Engineer: The target is a bacterial RNase H type-1 domain-containing protein.

Target sequence: MNSIVTLNIYTDGGSRGNPGDAAYGFYIETEEKRQVAKKGERLGTTTNNVAEYTGIYESLKWVSENLSLFPNLTKVNVFMDSLLAASQLKGIYKIKNAKLREIFFEIKSLEKKIKVPITYLHIPREQNRIADRLVNIALDGKY

Starting minibinder: MEEEIERIFEKFGLTEEEKREARDILEEAIEYTDKEFEEFMRLLGNPRLGLAIKEAREYVRSQ

Predicted structure:
């Protein structure tokens, strides 16, 4: 069995209205495209940006809680269709919003627990369709 | 306010995907200094999107 050395995480979050009924979704796969995990969950009323950040947080929380499944892990890539979130998580731009900053610090705490390099990458929305679908399923009440 | 922001985005011909991104950026960018905002706009690489956000930001901050 090939050992898993890279996890590729696709995250999304969204609201219907801003603020509005919100949810997040994440999908985790190996470099060979084998599914590792997926989740979508409603958040109640919040903003689109908070939902985006929550999805990133929840995906890394899942990895931190399941590290024993990946003893040879060397890298985690986190893909999102939010340019703002990707830029802020890379450290290129400051986070002014207090709620987003709270989630950001929780994400940085999880990075320390995971201990392998984590890269945050912006991708076009059409390359994030699975995560987007998980958000919509959660909002529609089917998940 | 929302009606005027939509009018501004339509003025610049933003797609629905671009409007969503613009609204997310605008939410944070209202709180940026003008210097921080200009630096962020340079990295966007989409002048039409950047101009739409700039006009919307100026509108919101004037209210």
């Amino acid at each position: 069995m090939n050992s898993i050395v890279t996890l590729n995480i696709y995250t999304d979050g969204g609201s219907r209205g801003n603020p509005g009924d919100a949810a997040y979704g994440f999908y985790i796969e190996t470099e060979e495209k084998r599914q590792v995990a997926k989740k979508g969950e409603r958040l109640g009323t919040t903003t689109n940006n908070v939902a985006e950040y929550t999805g990133i947080y929840e995906s890394l929380k899942w990895v931190s809680e399941n590290l024993s499944l990946f003893p040879n892990l060397t890298k985690v890539n986190v893909f999102m269709d939010s340019l703002l979130a990707a830029s802020q998580l890379k450290g290129i731009y400051k986070i002014k919003n207090a709620k987003l900053r709270e989630i950001f610090f929780e994400i940085k705490s999880l990075e320390k627990k995971i201990k392998v390099p984590i890269t945050y990458l912006h991708i076009p929305r059409e390359q994030n369709r699975i995560a987007d679908r998980l958000v919509n399923i959660a909002l529609d009440g089917k998940y | 306010m929302e009606e005027e922001i939509e009018r501004i985005f339509e003025k610049f011909g933003l797609t629905e995907e671009e409007k969503r991104e613009a609204r997310d950026i605008l939410e944070e960018a209202i709180e940026y200094t003008d210097k921080e905002f200009e630096e962020f706009m340079r990295l966007l690489g989409n002048p039409r999107l950047g101009l739409a956000i700039k006009e919307a930001r100026e509108y919101v901050r004037s209210q």

Analyst: All structures and binding outcomes here are computed predictions, not measurements.

Engineer: What happens with E28H in the binder's helix 2, together with L43K in helix 3?

Analyst: Computed binding goes down, so the start remains the baseline. There, binder Glu28 hydrogen-bonds to target Gln88 and the backbone of Lys96 and Asn97, while binder Leu43 rests against target Tyr93. The mutant cannot be placed reliably, and the two mutations' effects cannot be separated.

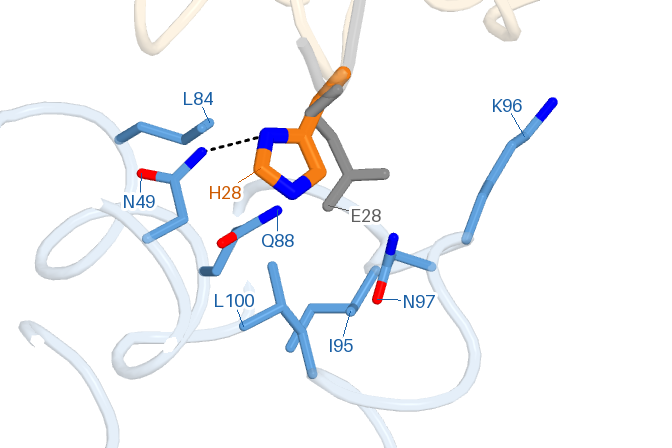
E28H, with the old side chain gray, the new one orange and target residues blue, including Gln88, Lys96 and Asn97. Dashes in these pictures mark polar contacts in a single prediction; some don't hold up in repeat predictions, and the text doesn't count them.

Engineer: And D24A in helix 2 with F40R in helix 3?

Analyst: The pair is predicted to be deleterious and is dropped. Binder Asp24 hydrogen-bonds to target Asn48, and binder Phe40 lies against target Leu84 and Tyr93. Losing a polar group or putting charge on a hydrophobic patch could each hurt, but the mutant's pose is too uncertain to tell.

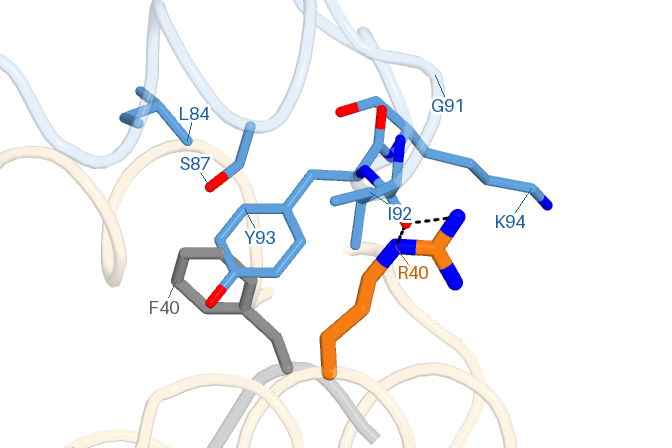
F40R, with target Leu84, Ile92 and Tyr93.

Engineer: What about L43Y on its own?

Analyst: It is predicted to be neutral, so the baseline stands. The larger aromatic side chain touches target Ser87 and Ile92 instead of Tyr93, apparently an even trade.

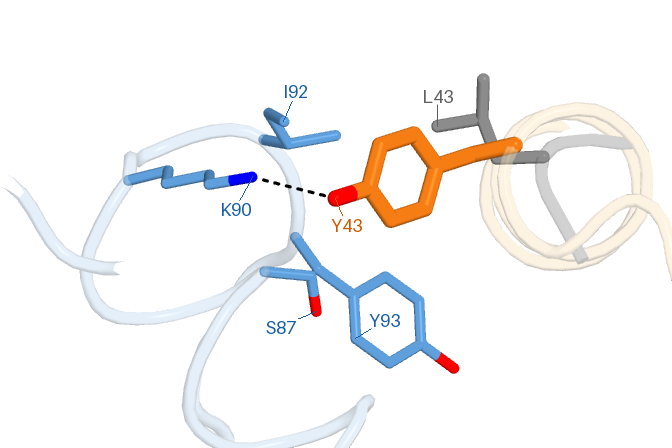
L43Y, with target Ser87, Ile92 and Tyr93.

Engineer: And a flexible hydrophobic side chain there, L43M?

Analyst: Computed binding is about unchanged, and leucine stays. Methionine also gives up target Tyr93 for Ile92. Binder Glu21 gains contact with target Ser82 and Leu83, without evident benefit.

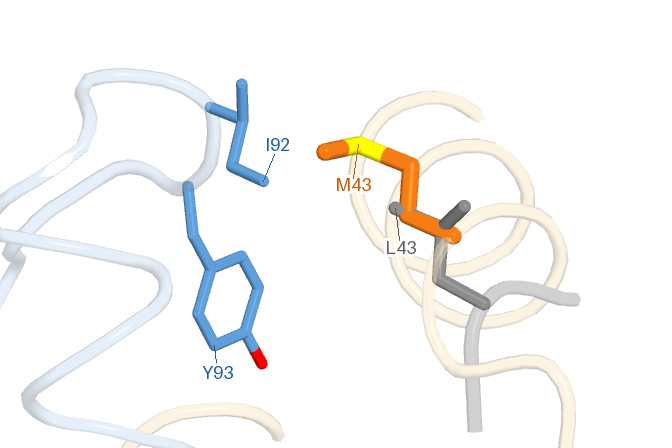
L43M, with target Ile92 and Tyr93.

Engineer: How about a polar one, L43Q?

Analyst: The predicted effect is positive, and this mutant becomes the baseline. Glutamine touches both target Ile92 and Tyr93, whereas leucine, tyrosine and methionine each reach one or the other. Spanning both may be what helps, with an amide that is comfortable near solvent.

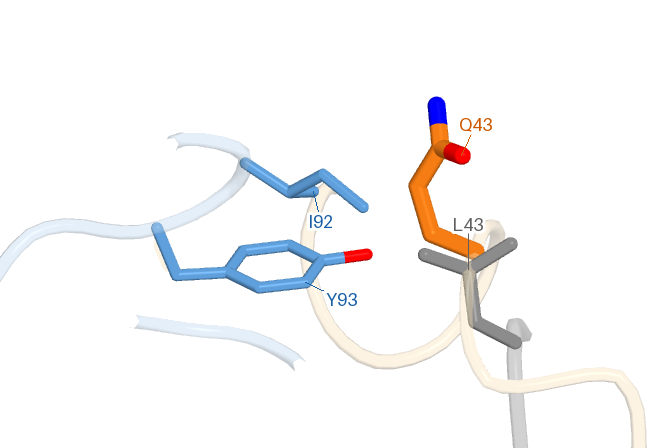
L43Q, with target Ile92 and Tyr93.

Engineer: What does E55V do in helix 4?

Analyst: It is predicted to be tolerated, with no gain, and is not kept. Neither glutamate nor valine makes lasting contact with the target. Binder Phe40 picks up contact with target Leu84, to no apparent effect.

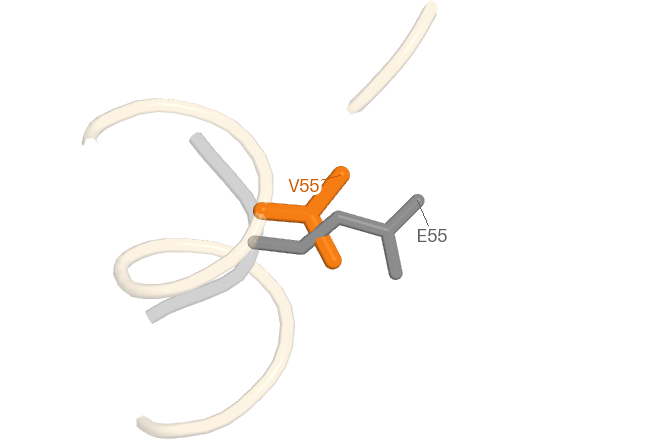
E55V, with no target residue close enough to be drawn.

Engineer: Suppose we combine E21H in helix 2 with Y59L in helix 4?

Analyst: Computed binding goes up, and both join the baseline. Binder His21 preserves glutamate's hydrogen bond to target His122 and also nestles against that residue, Asp81 and Leu83. A ring may suit this spot better than a negative charge near Asp81. Binder position 59 has no stable target contact either way, so E21H looks the likelier contributor, but no mutant isolates it.

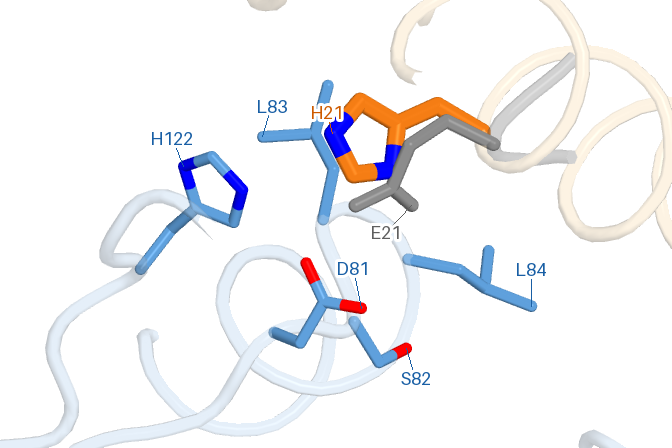
E21H, with target Asp81, Leu83 and His122.

Engineer: What about reversing a charge in helix 2 with R20E?

Analyst: The predicted effect is neutral, so arginine stays. Binder Arg20 forms a salt bridge with target Asp81 but sits near the positive Arg125. Glutamate pairs with Arg125 instead. With both charges on offer, the target seems to accommodate either.

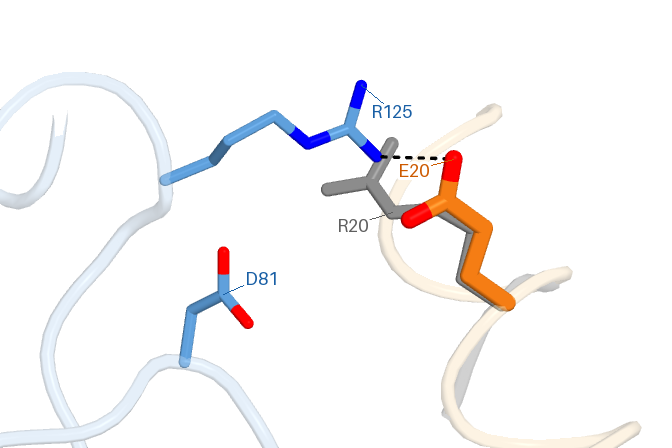
R20E, with target Asp81 and Arg125.

Engineer: And E27G, further along that helix?

Analyst: It is predicted to be severely damaging and is discarded. Binder Glu27 hydrogen-bonds to target Asn18 and Asn49, while glycine holds on to nothing. Those lost bonds probably matter, and glycine may also loosen the helix.

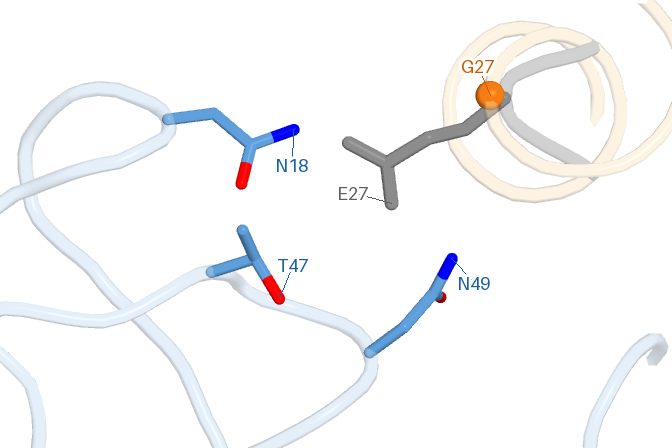
E27G, with target Asn18, Thr47 and Asn49.

Engineer: Next door, what does E28Y do?

Analyst: Computed binding goes down sharply, and the baseline holds. Besides its hydrogen bonds, binder Glu28 fits against target Leu84, Lys96 and Leu100. The mutant has no dependable pose, like the earlier one containing His28. My inference is that a bulky ring cannot replace a carboxylate accepting hydrogen bonds from the target's loop backbone.

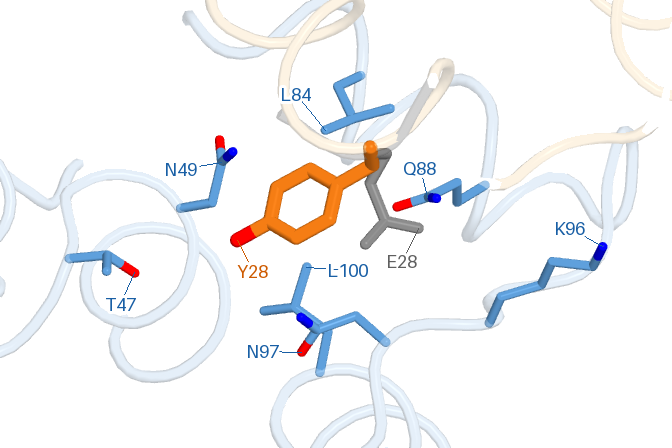
E28Y, with target Leu84, Gln88, Lys96, Asn97 and Leu100.

Engineer: How does D24A fare without F40R?

Analyst: The predicted effect is negative, so aspartate stays. Alanine retains the backbone hydrogen bond to target Asn49 but loses its snug fit there and the hydrogen bond to Asn48. A methyl group seems a poor partner for these amides.

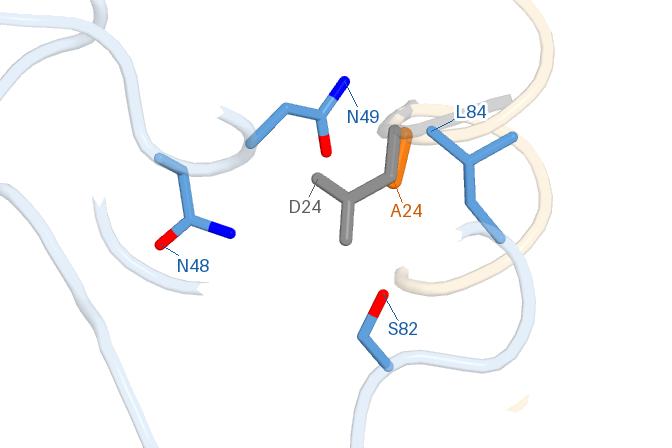
D24A, with target Asn48, Asn49 and Leu84.

Engineer: What about Y32L, in the loop after helix 2?

Analyst: That mutation is predicted to be deleterious and is left out. Binder Tyr32 leans on target Lys96 and hydrogen-bonds to the backbone of Lys94. Leucine still touches Lys96 but has no hydroxyl, suggesting that nonpolar contact alone is insufficient.

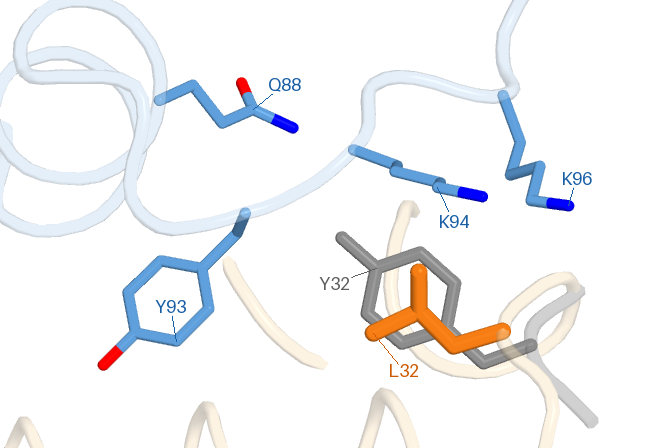
Y32L, with target Lys94 and Lys96.

Engineer: And I25M, back in helix 2?

Analyst: Computed binding goes up greatly, making this the new baseline. Isoleucine and methionine both sit against target Leu83 and Leu84. Elsewhere, binder Asp24 gains contact with Leu84, binder Glu17 is no longer near the like-charged target Asp81 and Glu126, and binder Arg20 loses its salt bridge to Asp81. Unbranched methionine may fit the leucines better, though the contacts don't explain so large a gain.

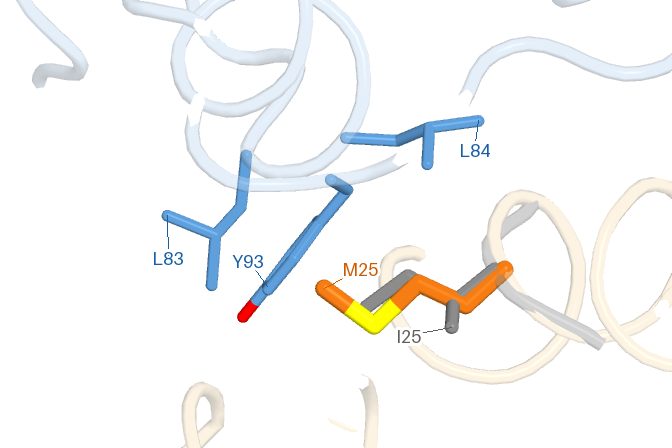
I25M, with target Leu83, Leu84 and Tyr93.

Engineer: What happens with D24N plus L44F in helix 3?

Analyst: The predicted effect is strongly negative, and neither is kept. Binder Asn24 retains the contacts with target Asn49 and Leu84 and adds a hydrogen bond to Asn48, which aspartate lacks in this baseline. Binder residue 44 only grazes target Tyr93 before and after. These contacts don't account for the drop, and either mutation could be responsible.

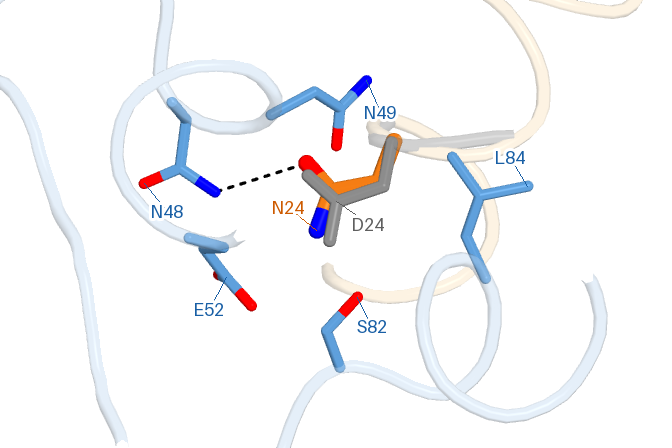
D24N, with target Asn48, Asn49 and Leu84.

Engineer: How about an acid in the loop, Y32D?

Analyst: It is predicted to be highly damaging, so tyrosine remains. Aspartate hydrogen-bonds to target Tyr93 but abandons Lys94 and Lys96. Binder Glu28 and Glu31 also stop resting against Lys96, as does binder Glu36 against Lys94. Taken with Y32L, this suggests that tyrosine's reach and hydroxyl help seat the binder on this target loop.

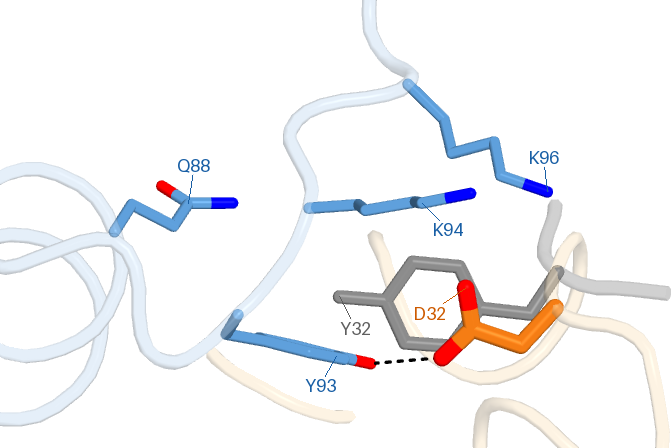
Y32D, with target Tyr93, Lys94 and Lys96.

Engineer: And D24L?

Analyst: Computed binding goes down, leaving the baseline as it is. Leucine touches target Asn48 and Asn49 and preserves the backbone hydrogen bond, but loses Leu84. New polar links, from binder Arg20 to target Asp81 and binder Glu31 to target Asn97, don't compensate. As with alanine, a nonpolar side chain seems ill suited beside the asparagines.

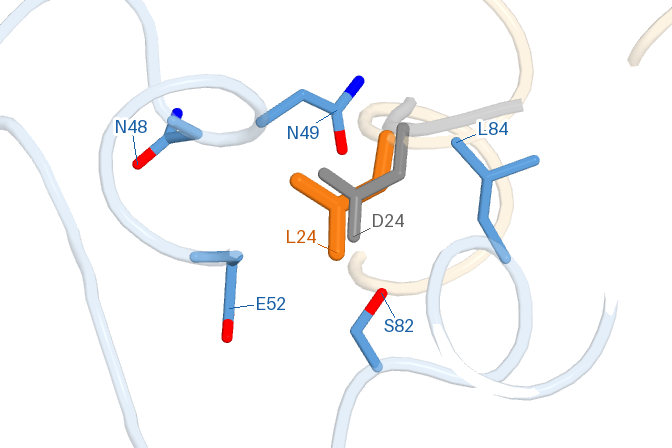
D24L, with target Asn48, Asn49 and Leu84.

Engineer: Which design is best overall?

Analyst: The one carrying E21H, I25M, L43Q and Y59L. Its computed binding is far above the start's, and its interface is confidently predicted.

Final sequence: MEEEIERIFEKFGLTEEEKRHARDMLEEAIEYTDKEFEEFMRQLGNPRLGLAIKEARELVRSQ

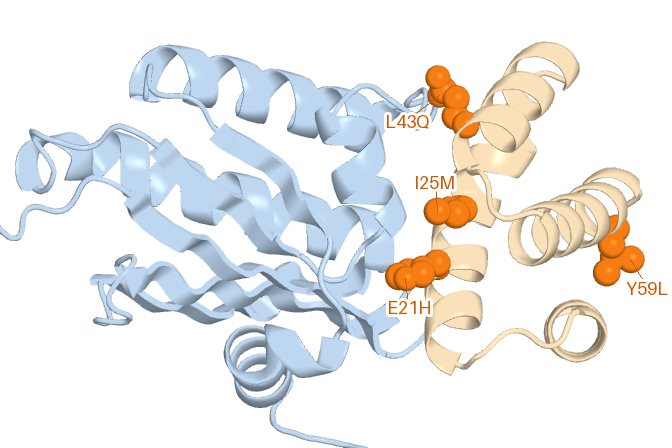
The final complex, with the target pale blue, the binder pale orange and side chains that differ from the start as orange spheres.

Engineer: So what does this target want from a binder?

Analyst: The predictions favor a helix 2 that combines acidic anchors with a close hydrophobic fit. Binder Glu28 engages target Gln88 and the backbone of Lys96 and Asn97, binder Glu27 bonds to target Asn18 and Asn49, and the short binder Asp24 sits by Asn49. Target Leu83 and Leu84 suit a flexible methionine at binder position 25. Binder His21 fits by target His122, though its benefit is seen only alongside Y59L.

Beyond that helix, they favor binder Tyr32 against target Lys94 and Lys96, and binder Gln43 across target Ile92 and Tyr93. Binder Glu36 pairs with those lysines and binder Phe40 meets Tyr93, though neither is mutated alone. Binder positions 20 and 55 tolerate the mutations tried. The predictions argue against a ring at binder position 28, glycine at 27, nonpolar side chains at 24, and shorter replacements for Tyr32.